# A nanobody against a nuclear transport factor 2 family protein

Our target is a nuclear transport factor 2 family protein from Alphaproteobacteria.

Target sequence: MSESKDAVLRFYEAAASGDPDALAATVHEDFRAEAPPMLPWGGVTEGRDAVIARILPQLAANLNLETLKIASIYGEGEKVFVTLTAETLRGEPVMLGEDWTLRDGKPAAVRVYWFDPRPITDALAD

Starting nanobody, numbered sequentially along the chain: QVQLQESGGGLVQAGGSLRLSCAASGTNFRILKMGWYRQAPGKEREFVAAITSGGSTKYADSVKGRFTISRDNAKNTVYLQMNSLKPEDTAVYYCAVKAFDREELEFTQYWGQGTQVTVSS

Folding the sequences together gives this model.
């Protein structure tokens, strides 16, 4: 496992823990996240603290992070791409691709793709 | 490989107290969930208590109000304070942790060897 892949895996471990300090330690202070615009946490969020404050509660409210499984992880150097599966709190499967950019061996940005966002967006329409 | 070491078991009179500890080692990643299960002779292993890394707790109905789970994230250690012990609490107590397995690329539950708790009447 490359150092770049390990750095990204530490993010997933920390995010699932629900510990915002542990999560903050895995990324740069200027960390940037981009998520699909139809999600409650969609669009671009700039800054590590803003990402943690805005996005982590939304993930915990919608996904069972203990079900997270990395299906594939590719890349080296400053680029890592992850595909993963998880379940919603209702047990509905979701599949995501996450495009990571690192700087100096530490995550600086992620762009998130959802194969099918309807398990989340349908629940919002209720 | 994750290693779990339980301690604090023993013999105690009914109405007494014990404090169990479980330390996780052999891992460089944060433990997601820590918990306790127990198994009495001739019975299936049953859930006792669990705590997430964020501090949320859950208890089996049979121990609510008497047992308290806590954790020290810096030490990867979970504690089970057992008060008002009854003979029915006699069992082997197992520590369990859920941690990300870098080889399986998913969260996996790991078990300790167990510590005996015996409550005499």
């Amino acid at each position: 496992m490359s150092e770049s892949k390990d750095a990204v895996l530490r993010f997933y471990e920390a995010a699932a823990s629900g510990d915002p300090d542990a999560l903050a330690a895995t990324v740069h202070e200027d960390f940037r996240a981009e998520a699909p615009p139809m999600l409650p946490w969609g669009g671009v969020t700039e800054g590590r603290d803003a990402v943690i404050a805005r996005i982590l509660p939304q993930l915990a409210a919608n996904l069972n992070l203990e079900t997270l499984k990395i299906a594939s992880i590719y890349g080296e150097g400053e680029k890592v791409f992850v595909t993963l599966t998880a379940e919603t709190l209702r047990g509905e499967p979701v599949m995501l691709g996450e495009d990571w950019t690192l700087r100096d061996g530490k995550p600086a940005a992620v762009r998130v793709y959802w194969f099918d966002p309807r398990p989340i967006t349908d629940a919002l329409a209720d | 490989q994750v290693q779990l070491q339980e301690s604090g078991g023993g013999l105690v009179q009914a109405g007494g107290s014990l404090r169990l500890s479980c330390a996780a080692s052999g891992t460089n990643f944060r433990i997601l969930k820590m918990g306790w299960y127990r198994q009495a002779p001739g019975k299936e292993r049953e859930f006792v208590a669990a705590i997430t890394s964020g501090g949320s707790t859950k208890y089996a109905d049979s121990v609510k109000g008497r047992f308290t789970i806590s954790r020290d994230n810096a030490k990867n250690t979970v504690y089970l304070q057992m008060n008002s012990l009854k003979p029915e609490d006699t069992a082997v107590y197992y520590c369990a942790v859920k941690a990300f397995d870098r080889e399986e690329l998913e969260f996996t539950q790991y078990w300790g060897q167990g510590t005996q708790v015996t409550v005499s009447s």

All the structures and outcomes here come from computation rather than experiment.

## Around target residues A16 to D19

Against the starting design, the F29->S + T52->S + K98->I + D101->N variant wins on predicted affinity and becomes our incumbent, the best design so far. In CDR2, S52 hydrogen-bonds to target D19, where threonine had no steady contact. In CDR3, position 98 gives up its salt bridge to target E66 and only grazes A16. Positions 29 and 101 stay off the interface.

The pose also shifts: binder R30 switches its salt bridge from target D19 to E13, and binder L105 loses a backbone hydrogen bond to target I70. With so much moving, we cannot credit any single mutation.

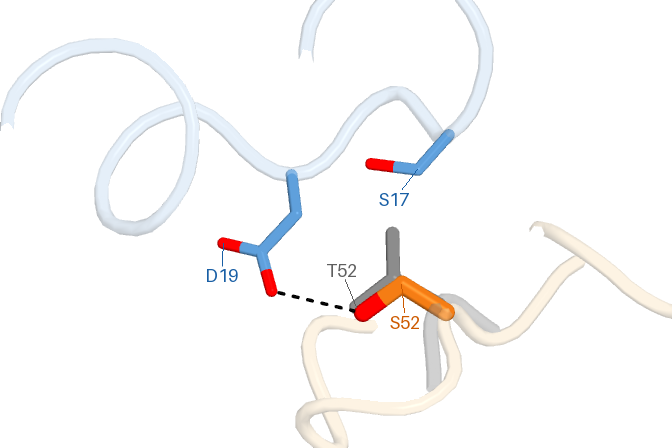
T52->S near target S17 and D19, with the old binder laid onto the new pose; close-ups show old side chains gray, new ones orange and target residues blue. Only one of the repeated predictions is pictured each time, with dashes for its possible hydrogen bonds; a bond that most other predictions lack is treated as absent in the text.

When K33->R + K58->E is introduced into the incumbent, predicted binding improves, and we keep both. In CDR1, lysine 33 simply rested against target S17; arginine also hydrogen-bonds to its backbone. Position 58 has no steady contact either way. The new bond is a plausible explanation, though the pair is not separated.

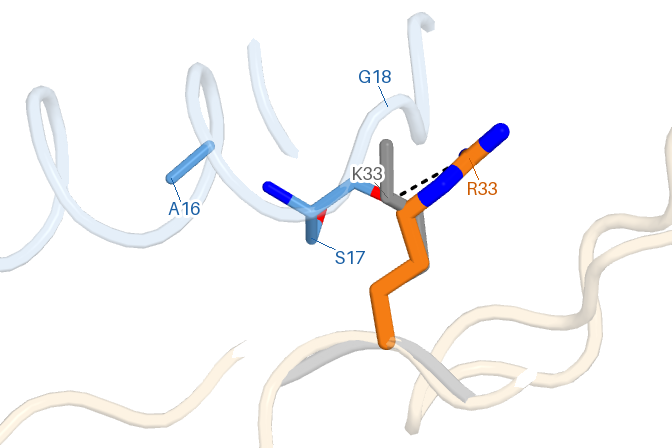
K33->R beside target A16, S17 and G18.

Carrying I98->K, the binder is greatly improved in predicted binding, and this becomes the incumbent. The restored lysine lies against target A16, hydrogen-bonds to its backbone and forms a salt bridge with E66. Isoleucine has neither the reach nor the charge for those polar contacts. So the earlier winning combination probably succeeded despite K98->I.

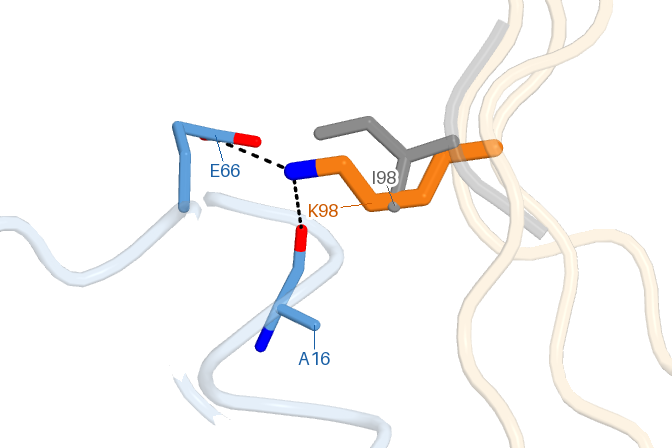
I98->K with target A16 and E66.

The R33->Y mutant should bind less avidly than the incumbent, so arginine stays. Tyrosine still touches target S17 but loses the backbone hydrogen bond, and binder K98 loses its hold on target A16. Arginine's flexible hydrogen-bond donor seems to suit this loop better than a rigid ring.

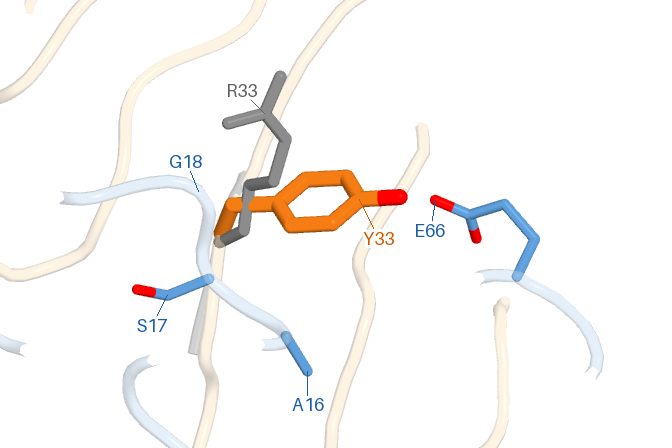
R33->Y among target A16, S17, G18 and E66.

Against the incumbent, the S56->L variant roughly ties on predicted affinity and is not kept. Either side chain at this CDR2 position leans on target D19, while binder R33 loses some contact with target S17. Extra hydrophobic surface apparently offers little beside a carboxylate.

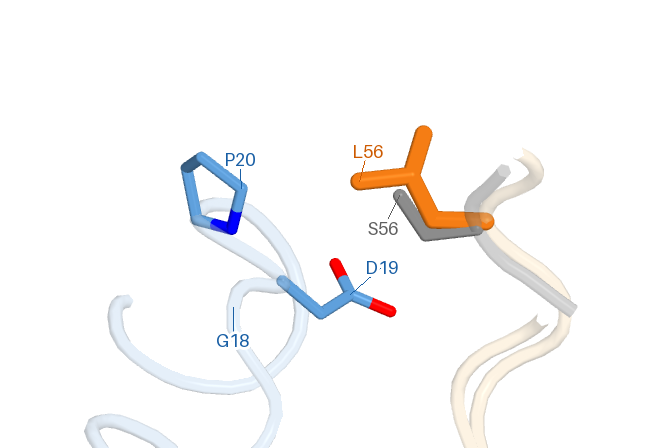
S56->L near target G18, D19 and P20.

## The CDR3 aromatics and the CDR2 loop

When N28->G + E58->K + K98->I + F107->T is introduced, predicted binding is greatly weakened. The complex cannot be modelled reliably, so we can only ask what is removed. Binder positions 28 and 58 had no steady contacts, but we already know K98->I is costly alone. Threonine is also a small, polar substitute for F107, which sits against target Y12, A16 and I70.

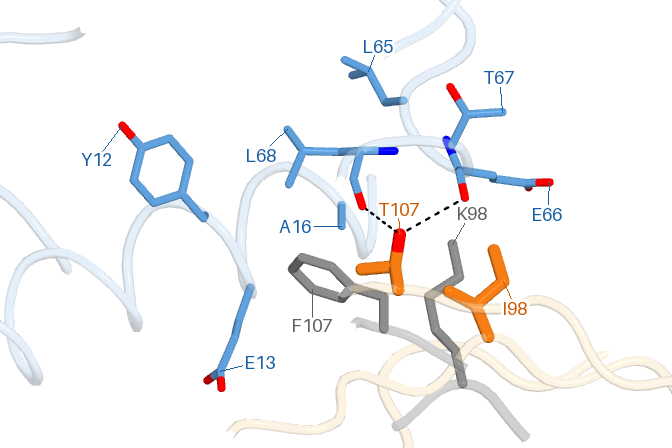
F107->T and K98->I with target Y12, A16, E66 and L68.

Carrying G54->Q + G55->K + F100->L + F107->Y, the binder is severely impaired in predicted binding, again without a dependable pose. In the incumbent, the CDR2 glycines just brush target D19, while F100 covers target L9, E13 and I70. Crowding the loop, shrinking F100 or adding a hydroxyl to F107 could each contribute.

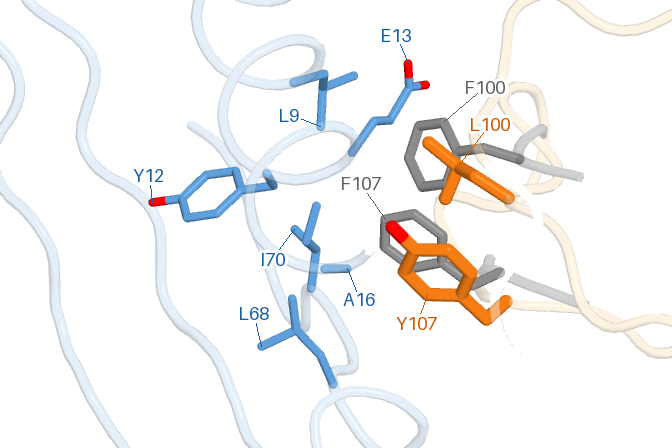
F107->Y and F100->L near target L9, Y12, A16 and I70.

The G54->A + L105->V mutant should bind far less avidly than the incumbent. Alanine, like glycine, only skims target D19. In CDR3, leucine 105 spanned target L9 in the helix and I70, S72 and I73 in the strand; valine reaches only I70. Binder K98, F100 and R102 lose contacts too. Valine looks too short, though alanine may share the blame.

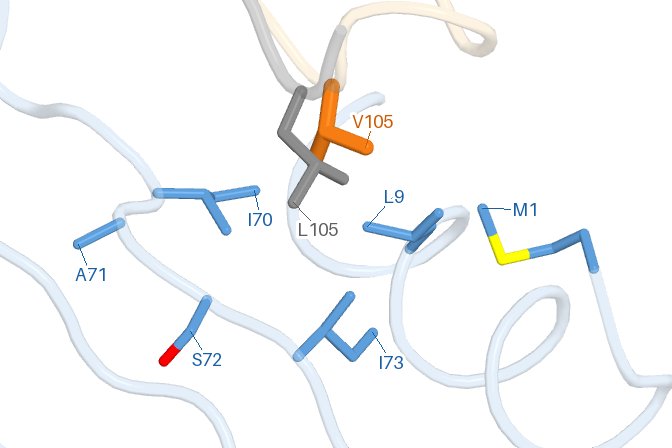
L105->V facing target L9, I70, S72 and I73.

Against the incumbent, the R33->H + G54->K variant loses heavily on predicted affinity, and its placement is uncertain. Histidine may be too short to reproduce arginine's bond to the target S17 backbone. Lysine might seem a natural partner for target D19, but any such attraction fails to rescue this pair.

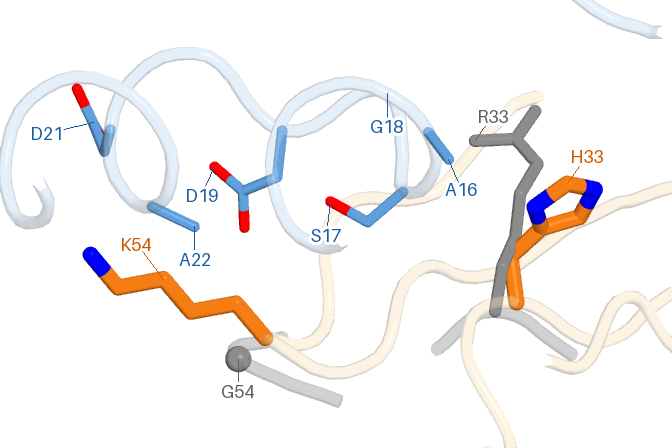
R33->H and G54->K near target S17, G18 and D19.

When S52->R is introduced, predicted binding is sharply weakened. Notice that arginine does find partners, hydrogen-bonding to the backbones of target S17 and G18. But serine's bond to target D19 disappears, binder R33 comes away from S17, and binder S56 leaves D19. The large side chain seems to make its contacts at its neighbours' expense.

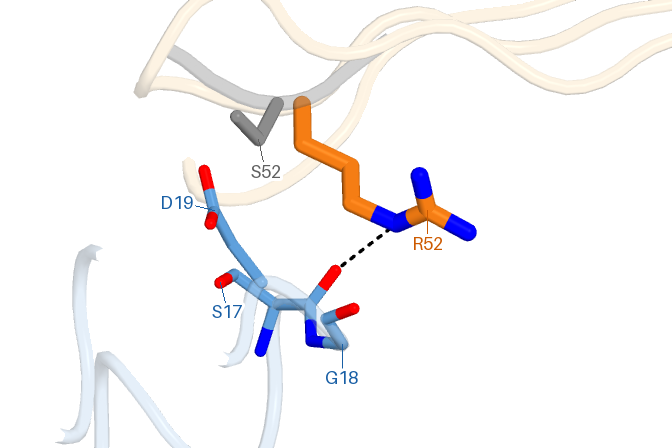
S52->R against target S17, G18 and D19.

## CDR3 along the target's helix and strand

Carrying L105->I, the binder is impaired in predicted binding. Isoleucine keeps target I70 and picks up M1, but lets go of L9, S72 and I73; binder F100 also slips off I70. These side chains are isomers, so the difference is probably shape: branching next to the backbone, as valine also does, seems to fit this patch poorly.

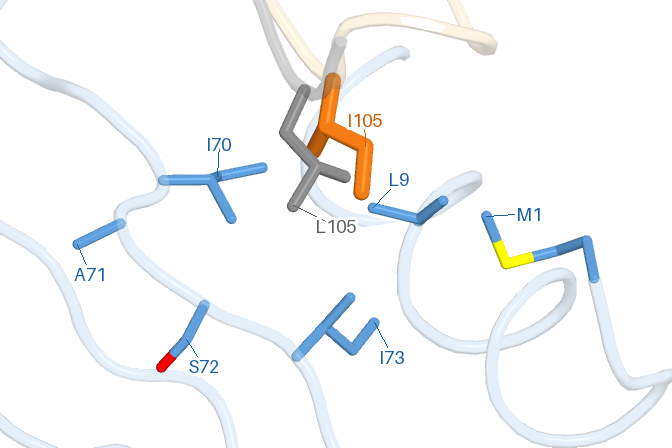
L105->I with target M1, L9, I70, S72 and I73.

The L32->V + L105->F mutant should bind much less avidly than the incumbent. In CDR1, valine retains leucine's contacts with target E13 and S17 and adds A16. Phenylalanine keeps target L9, I70 and I73, trading S72 for M1. Meanwhile, binder R102 leaves target L9 and binder F107 leaves I70. The ring may displace its neighbours, but these contacts do not fully explain so large a loss.

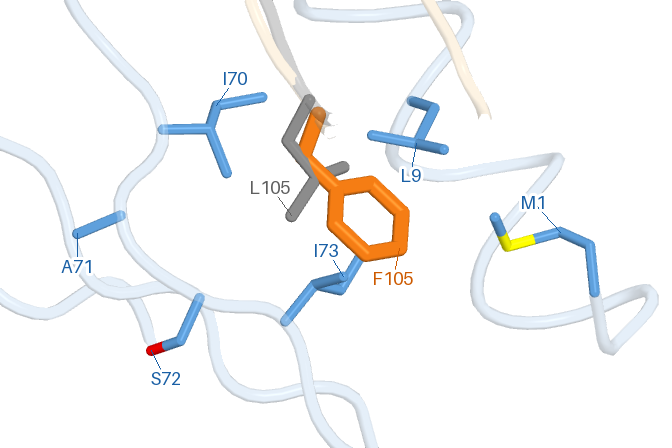
L105->F among target M1, L9, I70 and I73.

Against the incumbent, the S52->F + R102->H variant loses by a wide margin on predicted affinity. Phenylalanine spreads over target S17, G18 and D19 without serine's hydrogen bond, and binder R33 and S56 again lose contacts. In CDR3, R102 formed salt bridges with target D6 and E13 and touched L9; histidine manages only a hydrogen bond to E13. Escaping the like charge of target R10 does not make up for the combined changes.

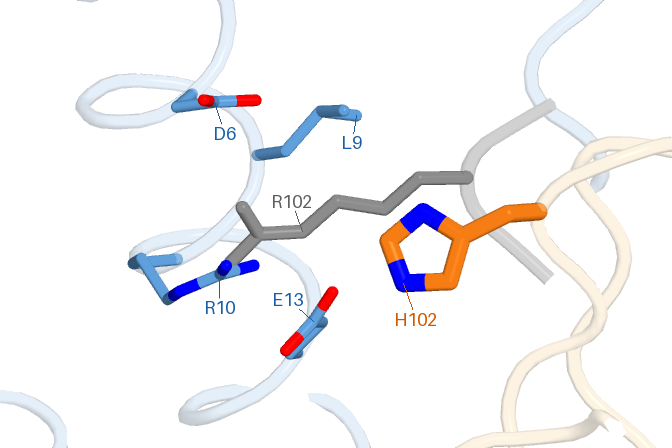
R102->H beside target D6, L9, R10 and E13.

When N28->G + K98->I + F107->I + Q109->R is introduced, predicted binding is much weaker. Binder position 28 remains out of contact, and R109, previously unengaged, takes over the salt bridge to target E66. But I98 loses target A16, and I107 exchanges target Y12 and I70 for E66 and L68, bonding to the L68 backbone. Binder F100 and R102 both leave target L9. CDR3 appears to settle differently, and its new bonds do not compensate.

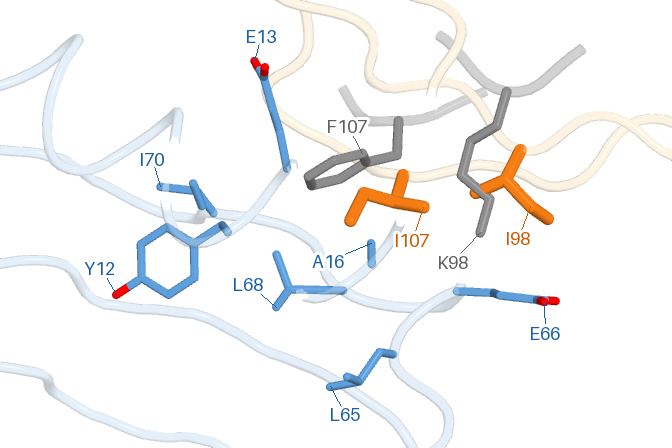
F107->I and K98->I with target Y12, A16, E66, L68 and I70.

Carrying L32->H + R33->H + K98->D + L105->W, the binder is drastically impaired in predicted binding, with no trustworthy model of the complex. Aspartate would put a negative charge where lysine paired with target E66, and tryptophan may overfill leucine's place by the strand. The histidines also replace both CDR1 residues touching target S17, so we cannot single out a cause.

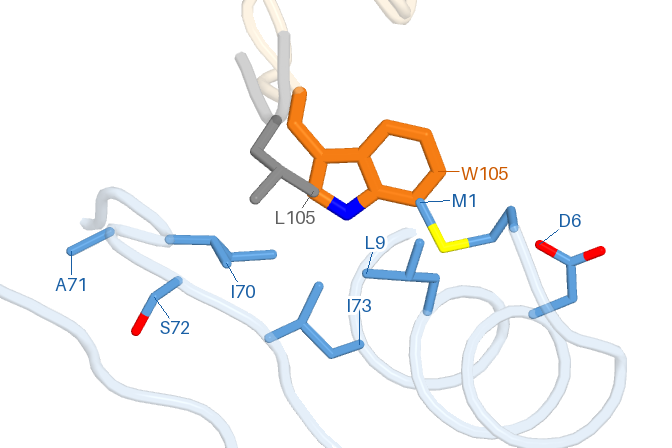
L105->W near target L9, I70 and I73, with the variant laid onto the earlier design's pose.

## CDR1 and the surroundings of target E13

The R30->S + L32->K mutant should bind far less avidly than the incumbent, and its pose is unresolved. Serine cannot supply R30's salt bridge to target E13. Lysine brings a positive charge nearby, but replaces the leucine resting on target E13 and S17. Moving the charge along the loop is apparently no substitute for the original arrangement.

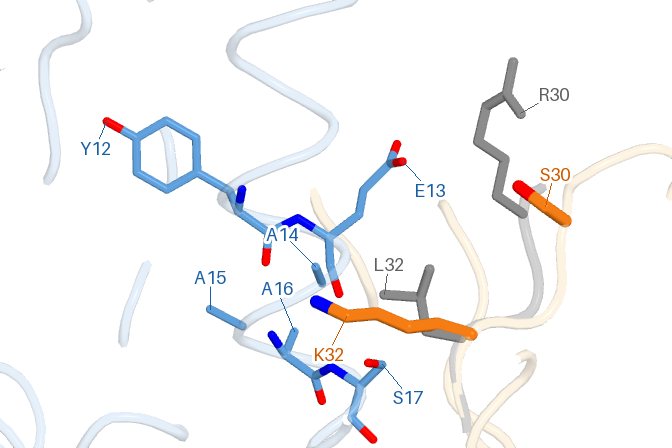
L32->K and R30->S near target E13, A16 and S17, with the variant laid onto the earlier design's pose.

Against the incumbent, the R30->H + S52->G + F100->Y + L105->I variant loses badly on predicted affinity and gives no convincing pose. It gives up the arginine that pairs with target E13 and the hydroxyl that bonds to target D19, and adds a polar group to the ring beside target L9 and I70. Only L105->I has been tried alone, with a smaller loss, so the others probably add to the damage.

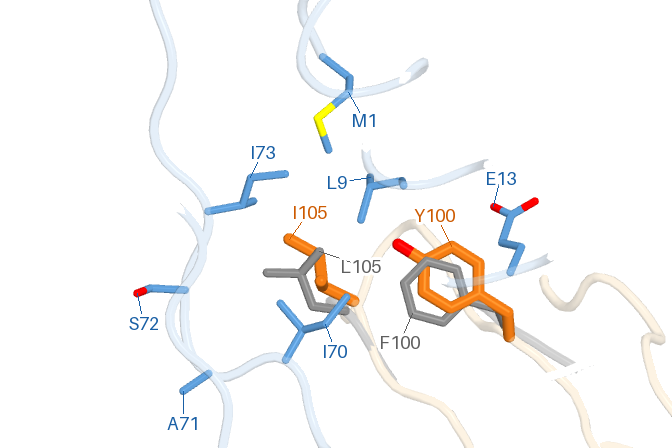
L105->I and F100->Y near target L9, E13, I70 and I73.

When L32->I is introduced, predicted binding is weakened. Isoleucine keeps target S17 but moves from E13 to A16. Binder K98 then stops nestling against A16, and binder F107 shifts from target I70 toward E13. A small change of shape in CDR1 seems to unsettle CDR3.

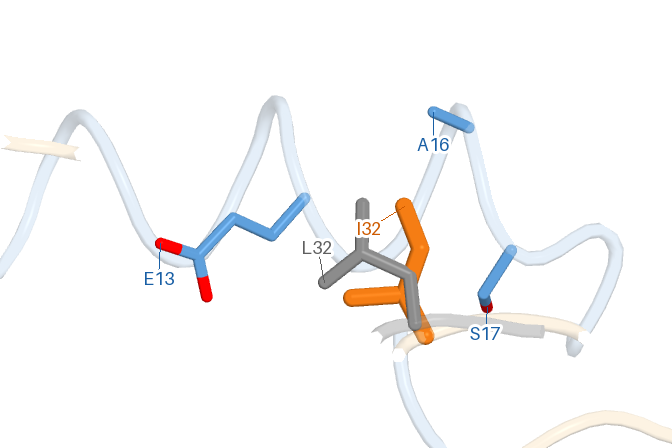
L32->I beside target E13, A16 and S17.

## What this target wants from a binder

Our best design is therefore the incumbent established by restoring K98. It carries F29->S, K33->R, T52->S, K58->E and D101->N, has a confidently modelled interface, and is predicted to bind far better than the start.

Final sequence: QVQLQESGGGLVQAGGSLRLSCAASGTNSRILRMGWYRQAPGKEREFVAAISSGGSTEYADSVKGRFTISRDNAKNTVYLQMNSLKPEDTAVYYCAVKAFNREELEFTQYWGQGTQVTVSS

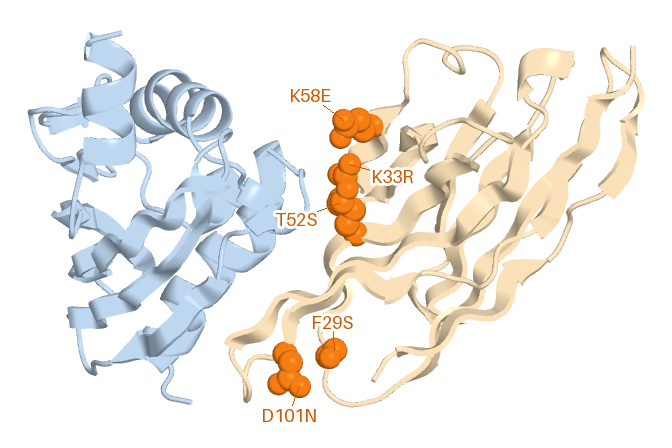
The whole final complex, with the target pale blue, the binder pale orange and side chains that differ from the start as orange spheres.

The predictions favor a hydrophobic CDR3 centre, with binder F100, L105 and F107 covering target L9, Y12, A16 and the strand around I70. Leucine is the preferred shape at 105. The phenylalanines are changed only alongside other mutations, so their individual importance is less certain.

Around that centre, they favor long, positive side chains. The clearest case is binder K98, reaching target E66 and the A16 backbone. Binder R33 bonds to the target S17 backbone, while R30 and R102 pair with target E13, and R102 also with D6. Binder position 32 prefers leucine, and position 52 a small hydrogen-bonding serine beside target D19. Position 56 tolerates leucine without predicted benefit.

The predictions argue against bulk at binder position 52, a ring at 33, branching next to the backbone at 32 or 105, and losing the lysine at 98. Above all, they favor side chains that make their own contacts while leaving their neighbours' intact.